User: The target is a twin-arginine translocation signal domain-containing protein from Halobacteria.

Target sequence: MMPSRRTFLRSGGIAAIGGLAGCLTDDTEPKAVIEHIRLENHRRETGYVFTVRILEEDEVLFEEIRELGAAGEGKAYADFESPLSSPGQYTIQVDVDGDSANVDTQSLISESKECLRLQFYLGASTLHHEHTSYGCE

Starting minibinder: QSILDYFVDQFSFWGGEGKLSIEKQAEIAIELFRKAKSRKEFEKLLRSSDIPFLKKHVALFASLYEVYGN

Co-folded model of the target and the binder:
Amino acid sequence: MMPSRRTFLRSGGIAAIGGLAGCLTDDTEPKAVIEHIRLENHRRETGYVFTVRILEEDEVLFEEIRELGAAGEGKAYADFESPLSSPGQYTIQVDVDGDSANVDTQSLISESKECLRLQFYLGASTLHHEHTSYGCE
Amino acid sequence: QSILDYFVDQFSFWGGEGKLSIEKQAEIAIELFRKAKSRKEFEKLLRSSDIPFLKKHVALFASLYEVYGN
């Protein structure tokens, strides 16, 4: 029995079965769709330079730098709509004047709420972030 | 740019959660903003609101009070 089963399994039938098995095992974890990131400076005293990065497994997929003016004086915000074209498991990093935020999208989403909007704002004492997640439509 | 326009923009960013229109939500937020005499009072009013979006993002709106309030 055992030798005949091993000999039988090397033929083309195994290749067809292998193709089916590989397609479905990878969607047990939700993947984030980043729809919008906004940066805001809430300090009135001066402007700041914000750096936003989006990473996947330590690879930087998106990086932008923006100089945001003092709050209430000119443009103190920036918007990035759909910065990536694909759903994925991402880390969002925002750095401002020695403060940093690191956000793992997997901690923010669920199977039915894979779409994200995030806002990072430099408050009086530190850099903050908030999000909402929802079903993609 | 008026404070009303800014609140409309914030609600538009978040997708306008709930049944009320973005404009109506912004009008309610402005009423609370004008009623409050401090950031702490504004936070309290936001938490007591029946608008889920305002309750969810109290820290953000309170931070905006530091920018635009007296």

Advisor: All structures and changes in binding here are computed by a model that judges predicted interfaces; none is measured.

User: Round 1 makes the binder swaps K56M/H57F/L60A/V67L. What happens?

Advisor: On the target, Thr132 contacts the binder's Lys56, Glu130 its His57, Gln119 and Tyr121 its Leu60, and His42 and Ala71 its Val67. The variant is predicted to bind far worse, so the start remains the incumbent. Met56 loses contact, Phe57 lacks the hydrogen bond to target Glu130, and Ala60 reaches only target Tyr121, while Leu67 keeps valine's partners. The losses probably add up.

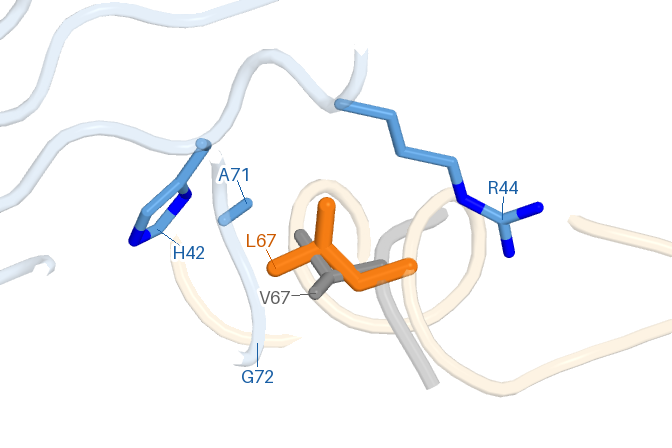
V67L near target His42, Arg44 and Ala71, with the old side chain gray, the new one orange and target residues blue. Here and below, any dashes link polar atoms that lie close in one sampled model; some don't hold up in repeat predictions, and the text doesn't count them.

User: What about F13D/H57Y in round 2?

Advisor: Binder Phe13 lies across target His36, Arg38, Arg117, Leu118 and Gln119, and His57 hydrogen-bonds to target Glu130. This pair is predicted to bind much worse, with no reliable placement on the target. Aspartate might seem suited to the arginines, but they may prefer a broad ring to rest against.

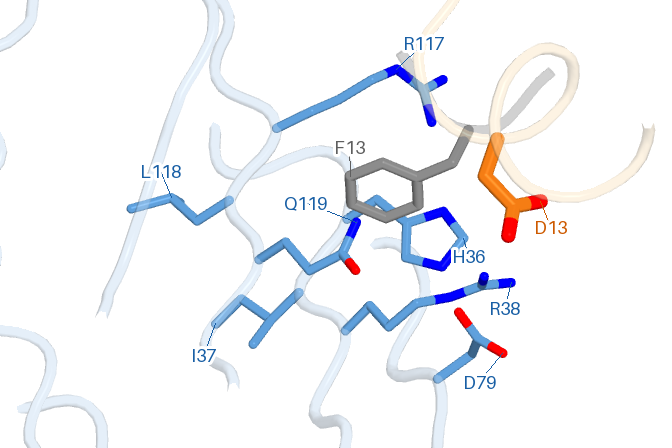
F13D laid onto the earlier design's pose, among target His36, Arg38 and Arg117.

User: Round 3 is D9N/L60F/L64M/Y68E.

Advisor: Binder Asp9 forms a salt bridge with target Arg38. Leu60 rests on target Gln119 and Tyr121, Leu64 on target His42, and Tyr68 grazes target Gly72. Together the swaps give a design predicted to bind far worse. Asn9 reduces the bridge to a hydrogen bond, and Met64 and Glu68 make only faint contact. Phe60 touches more of the target than leucine did, so wider contact alone appears insufficient.

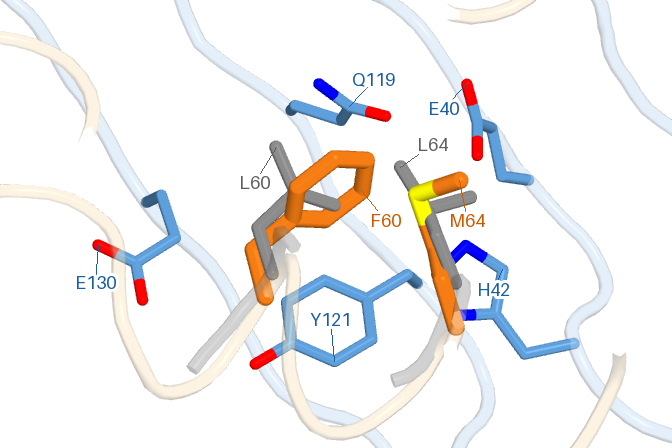
L60F and L64M beside target His42, Gln119 and Tyr121.

User: How does W14R/L60W do in round 4?

Advisor: Binder Trp14 covers target Gln119, Glu130, His131 and Thr132, while Leu60 sits against target Gln119 and Tyr121. The result is predicted to bind much worse, and its docking is uncertain. Arginine may replace the flat indole poorly, or tryptophan may crowd position 60.

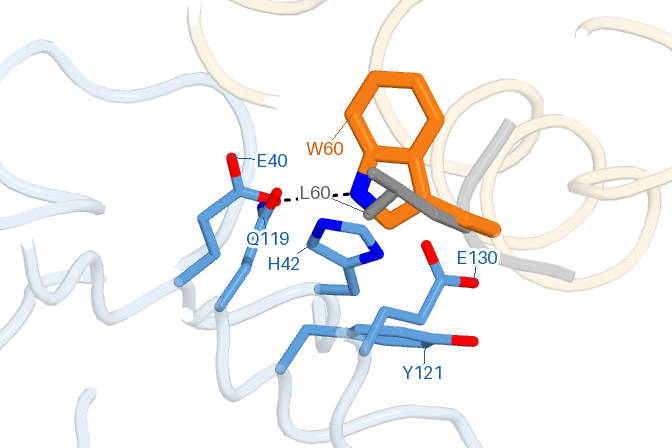
L60W with target Gln119, Tyr121 and Glu130.

User: And W14Y alone, in round 5?

Advisor: This replaces the indole lying over target Gln119 and Glu130 through Thr132. The design is predicted to bind worse. Tyr14 keeps most of those partners and hydrogen-bonds to target Gln119, but no longer covers target Glu130. The larger ring seems worth more than the added bond.

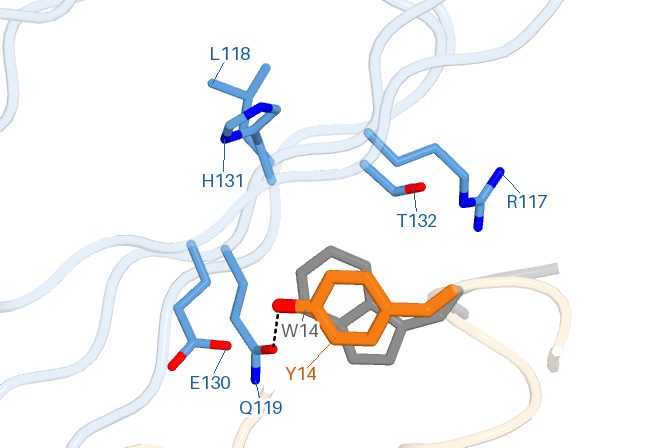
W14Y against target Gln119, Glu130, His131 and Thr132.

User: Round 6 tries R39K.

Advisor: Arg39, in the binder's third helix, has no lasting contact with the target. The variant is predicted to bind about as well as the incumbent and is not kept. Lys39 also stays out of the interface, which probably explains the indifference.

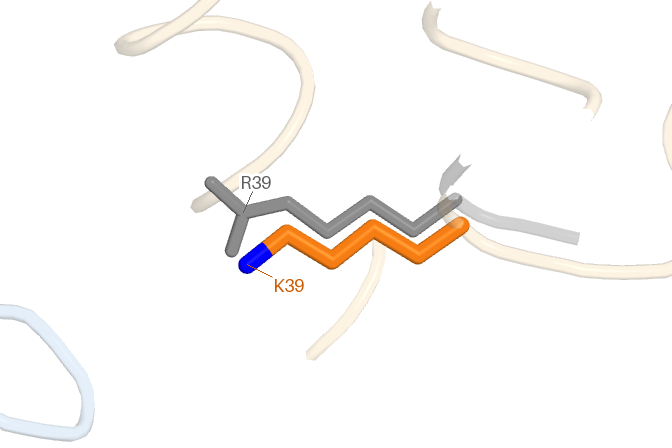
R39K, with no target residue near enough to draw.

User: What does D9N/F13E/L60F/L64I do in round 7?

Advisor: Binder Asp9 and Phe13 both engage target Arg38, Leu60 meets target Gln119 and Tyr121, and Leu64 meets target His42. This combination is predicted to bind far worse, and no trustworthy complex emerges. Losing a salt bridge and an aromatic ring together is a plausible cause, though the leucine swaps may contribute.

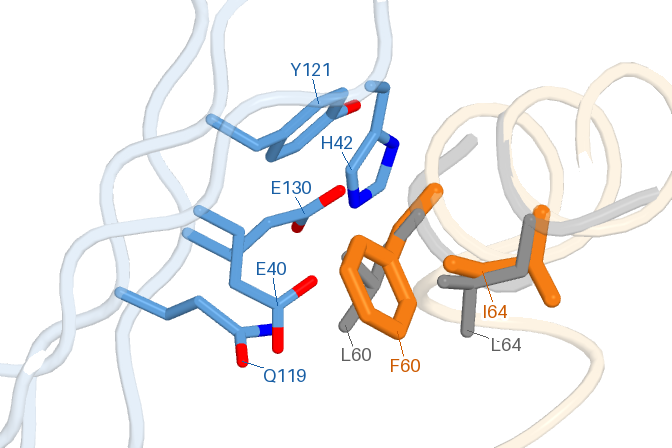
L60F and L64I near target His42, Gln119 and Tyr121.

User: What about A59G for round 8?

Advisor: Ala59, in the binder's fifth helix, only brushes target Tyr121 and Glu130. Predicted binding is essentially unchanged, and alanine stays. Gly59 makes a backbone hydrogen bond to target Tyr121, a gain perhaps offset by glycine's weaker preference for helices.

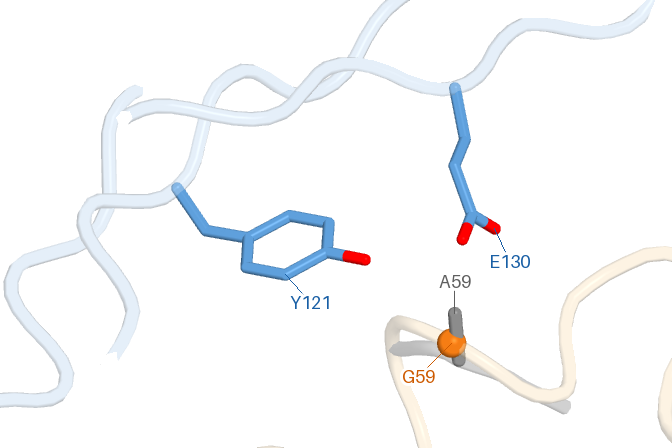
A59G beside target Tyr121 and Glu130.

User: Round 9 is Y6K. How does it fare?

Advisor: Tyr6, in the binder's first helix, hydrogen-bonds to target Glu40. With lysine the design is predicted to bind better, and it becomes the incumbent. Lys6 forms a salt bridge with that glutamate. The attraction apparently outweighs both the nearby positive charge of target Arg38 and the loss of a backbone hydrogen bond between binder Val67 and target Arg44.

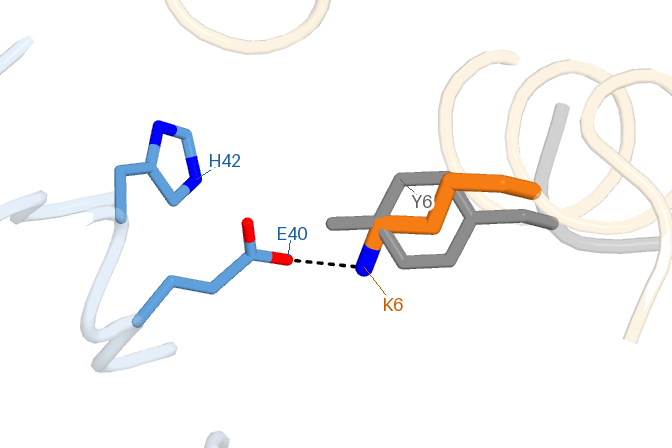
Y6K with target Glu40 and His42.

User: Round 10 adds Q10N/A59K to that incumbent.

Advisor: Binder Gln10 hydrogen-bonds to target Glu40 and Gln119, while Ala59 skims target Tyr121 and Glu130. The pair is predicted to bind worse and is dropped. Asn10 loses those bonds, binder Phe13 slips off target Gln119, and Lys59 remains marginal. Asparagine offers the same amide on a shorter stem, so reach is the likely problem.

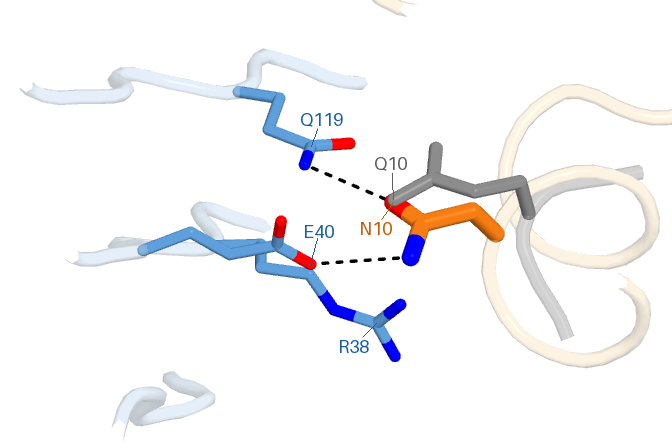
Q10N near target Arg38, Glu40 and Gln119.

User: What comes of D9A/F13L/A59I/V67R in round 11?

Advisor: Binder Asp9 pairs with target Arg38, and Phe13 covers the patch around target Arg117. Ala59 lightly meets target Tyr121, and Val67 leans on target His42 and Ala71. The variant is predicted to bind far worse, without a dependable binding mode. Alanine cannot form the salt bridge and leucine lacks a flat face, either of which could matter.

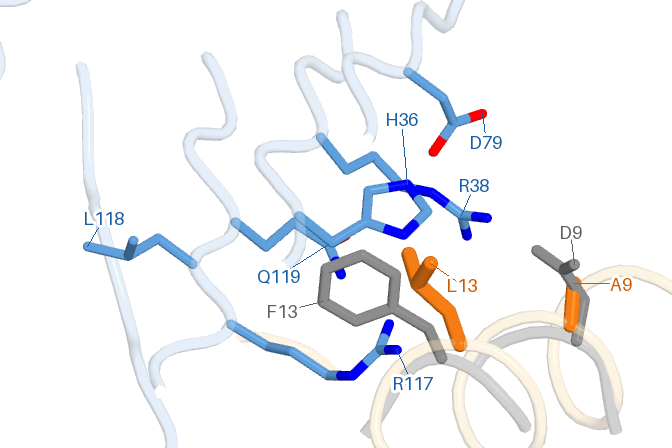
F13L and D9A overlaid on the earlier design's pose, near target His36, Arg38 and Arg117.

User: Round 12 brings F13L/L60G/L64G/E66D.

Advisor: Binder Phe13 lies by target Arg117, Leu60 on target Tyr121 and Leu64 on target His42, while Glu66 just reaches target Arg44. This design is predicted to bind much worse, and its position is unresolved. The glycines remove nonpolar surface and may loosen the fifth helix, on top of the missing ring.

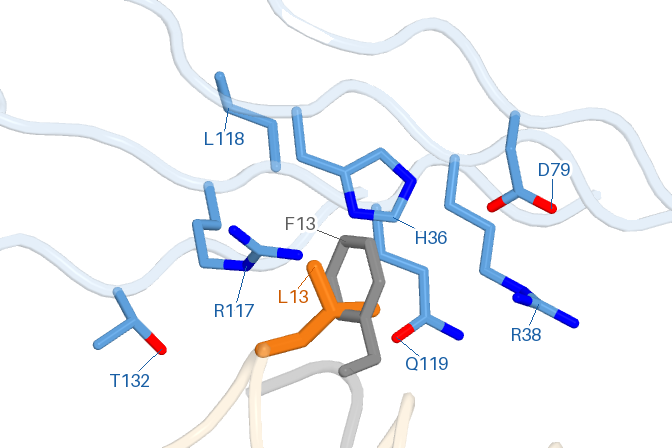
F13L among target His36, Arg38, Arg117 and Leu118.

User: What does Q10N do by itself in round 13?

Advisor: Binder Gln10 links target Glu40 and Gln119 through hydrogen bonds. Shortened to asparagine, it leaves a design predicted to bind far worse. Asn10 hardly reaches either partner, which supports side-chain length as the issue. The drop is larger than in round 10, so Lys59 may have compensated there, although its contacts don't show how.

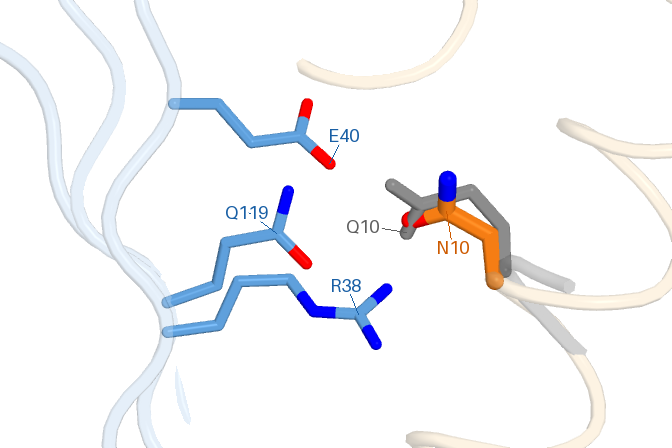
Q10N alongside target Arg38, Glu40 and Gln119.

User: And D9Y/F13Y/W14S/S63I in round 14?

Advisor: Binder Asp9 bridges to target Arg38, Phe13 and Trp14 share target Arg117 and Gln119, and Ser63 hydrogen-bonds to target His42. The set is predicted to bind far worse, with no convincing fit. It removes a charge, the indole and serine's hydroxyl at once, so the blame cannot be assigned.

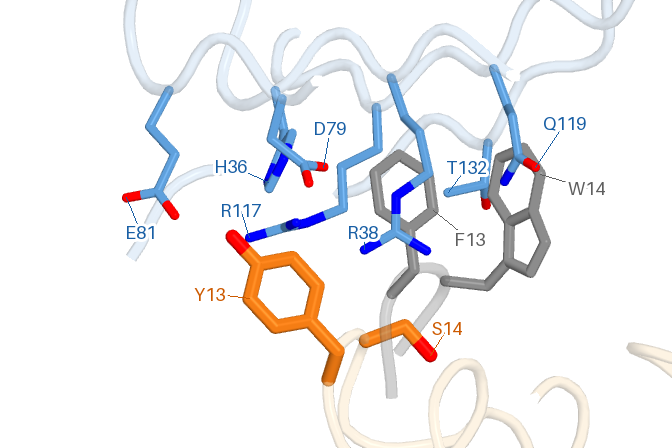
F13Y and W14S placed on the earlier design's pose, with target His36, Arg117, Gln119 and Thr132.

User: Round 15 combines R39K/A59K/E66D/Y68F.

Advisor: In the incumbent, Arg39 and Tyr68 have no stable target partner, Ala59 grazes target Tyr121 and Glu130, and Glu66 grazes target Arg44. The combination is predicted to bind better, so all four swaps join Y6K in the incumbent. Asp66 gains a backbone hydrogen bond with target Arg44, Lys59 stays peripheral, and Lys39 and Phe68 remain out of contact. The new bond may help, as may a positive charge near target Glu130, but neither is isolated here.

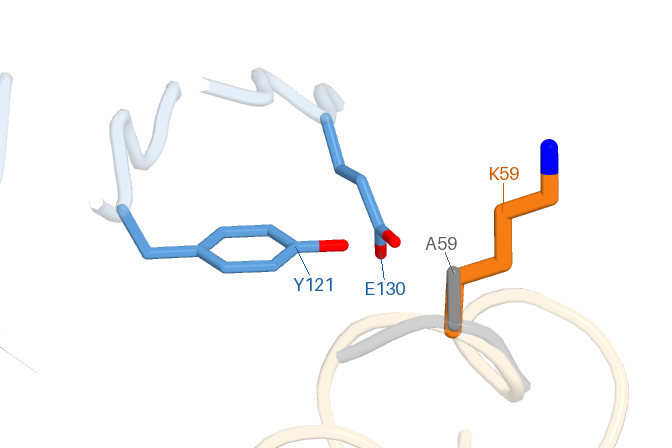
A59K next to target Tyr121 and Glu130.

User: How about F13Y/W14N in round 16?

Advisor: These neighboring binder rings span the target's strands from His36 across Arg117 to Thr132. The variant is predicted to bind much worse and cannot be placed with confidence. Since even tyrosine falls short at position 14, the much smaller asparagine is a likely cause. The effect of Tyr13's hydroxyl remains unclear.

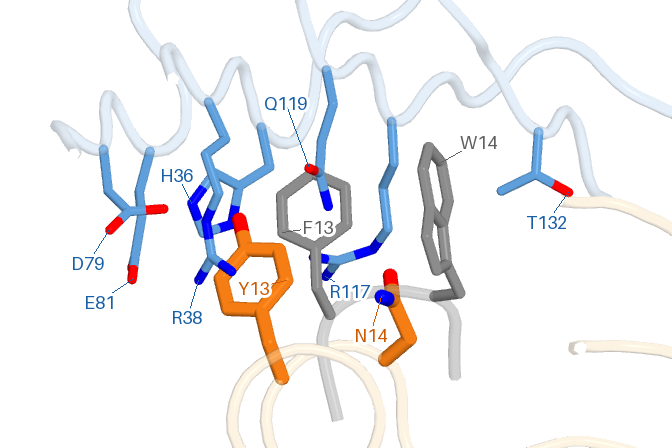
F13Y and W14N superimposed on the earlier design's pose, near target His36, Arg117 and Thr132.

User: Round 17 is Q1M/K6E/Q10D/K56Q.

Advisor: Binder Gln1 is free of the target, Lys6 and Gln10 both engage target Glu40, and Lys56 hydrogen-bonds to target Thr132. This version is predicted to bind far worse. Glu6 and Asp10 put negative charge beside target Glu40, probably repelling it. Asp10 bonds to target Gln119 and bridges to target Arg38, but binder Asp9 loses its own bridge there. Gln56 makes only glancing contact, and Met1 nothing steady.

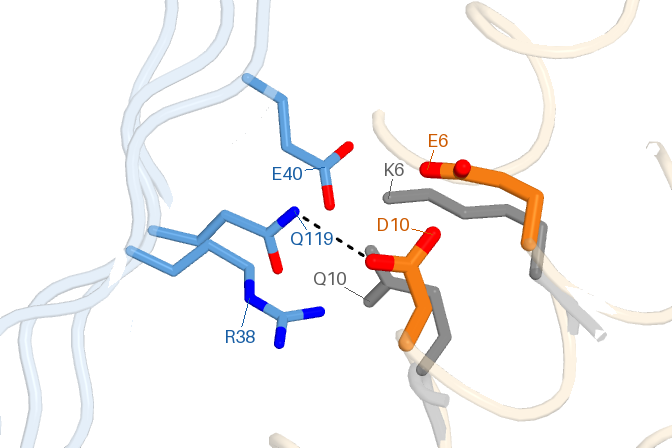
Q10D and K6E by target Arg38, Glu40 and Gln119.

User: What happens with Q10Y/F13E/K56I/L64K in round 18?

Advisor: Binder Gln10 bonds to target Glu40 and Gln119, and Lys56 to target Thr132. Phe13 rests against target Arg38 and Arg117, and Leu64 against target His42. The design is predicted to bind far worse, with no settled arrangement. As in rounds 2 and 7, an acid may be a poor substitute for Phe13, though replacing Gln10 could be enough.

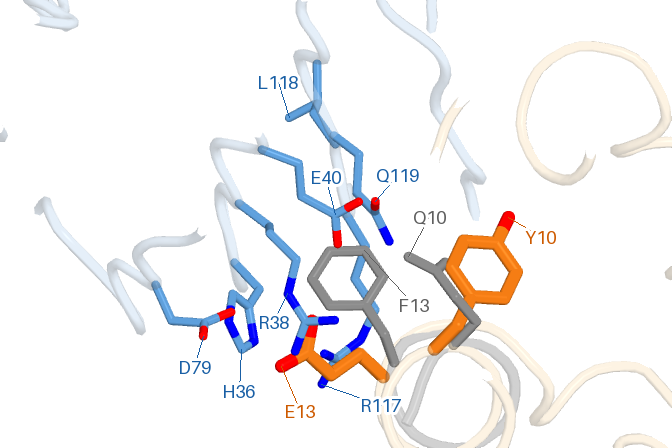
F13E and Q10Y mapped onto the earlier design's pose, with target Arg38, Glu40, Arg117 and Gln119.

User: Round 19 tries F11L/F53T.

Advisor: Binder Phe11, in the first helix, has no persistent target contact, and Phe53, in the fourth, only skims target Thr132. The pair is predicted to bind better and becomes the incumbent. Neither Leu11 nor Thr53 holds on to the target, so the contacts don't explain the gain.

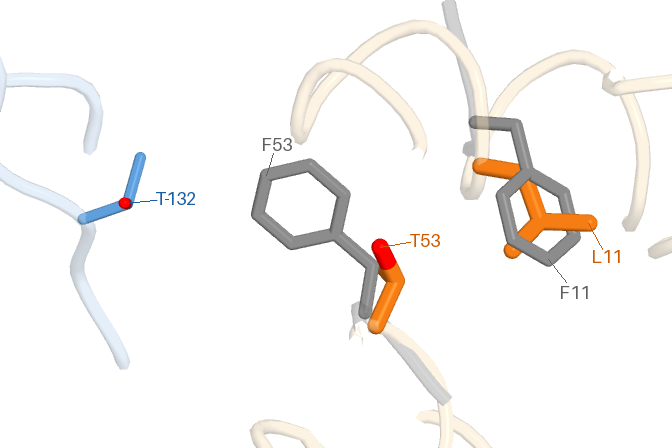
F53T and F11L with target Thr132.

User: Which design is best overall?

Advisor: The round 19 design, carrying Y6K/F11L/R39K/F53T/A59K/E66D/Y68F. It is predicted to bind far better than the start, and its interface is modelled with confidence.

Final sequence: QSILDKFVDQLSFWGGEGKLSIEKQAEIAIELFRKAKSKKEFEKLLRSSDIPTLKKHVKLFASLYDVFGN

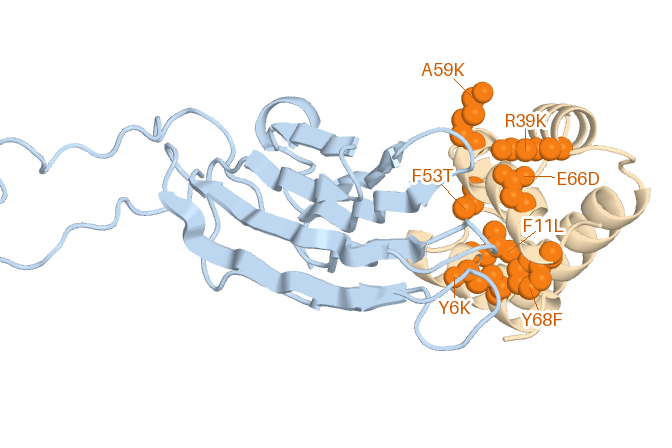
The whole final complex, with the target pale blue, the binder pale orange and side chains that differ from the start as orange spheres.

User: What does this target want from a binder?

Advisor: The predictions favor aromatic rings from the binder's first helix lying across the target's strands: Phe13 on target His36, Arg38, Arg117 and Leu118, and Trp14 on target Arg117, Gln119 and Glu130 through Thr132. A single swap shows tryptophan is preferred to tyrosine. Phe13 is never changed alone, but every variant lacking it loses a reliable pose.

Beside the rings, they favor polar side chains of matching charge and length. Binder Lys6 pairs with target Glu40, Asp9 pairs with target Arg38, and Gln10 is long enough to hydrogen-bond to target Glu40 and Gln119. Single swaps support positions 6 and 10 directly.

Further along, the favored binder keeps His57 bonded to target Glu130, a medium-sized nonpolar Leu60 on target Gln119 and Tyr121, a small polar Ser63 and nonpolar Val67 on target His42, and Asp66 at target Arg44. That evidence comes from combined swaps and is less certain.

The predictions argue against shrinking the rings, shortening Gln10, crowding more acids around target Glu40, or making Leu60 much smaller or bulkier. They leave the most freedom at the rim and away from the interface, where swaps can improve predicted binding while the central contacts stay in place.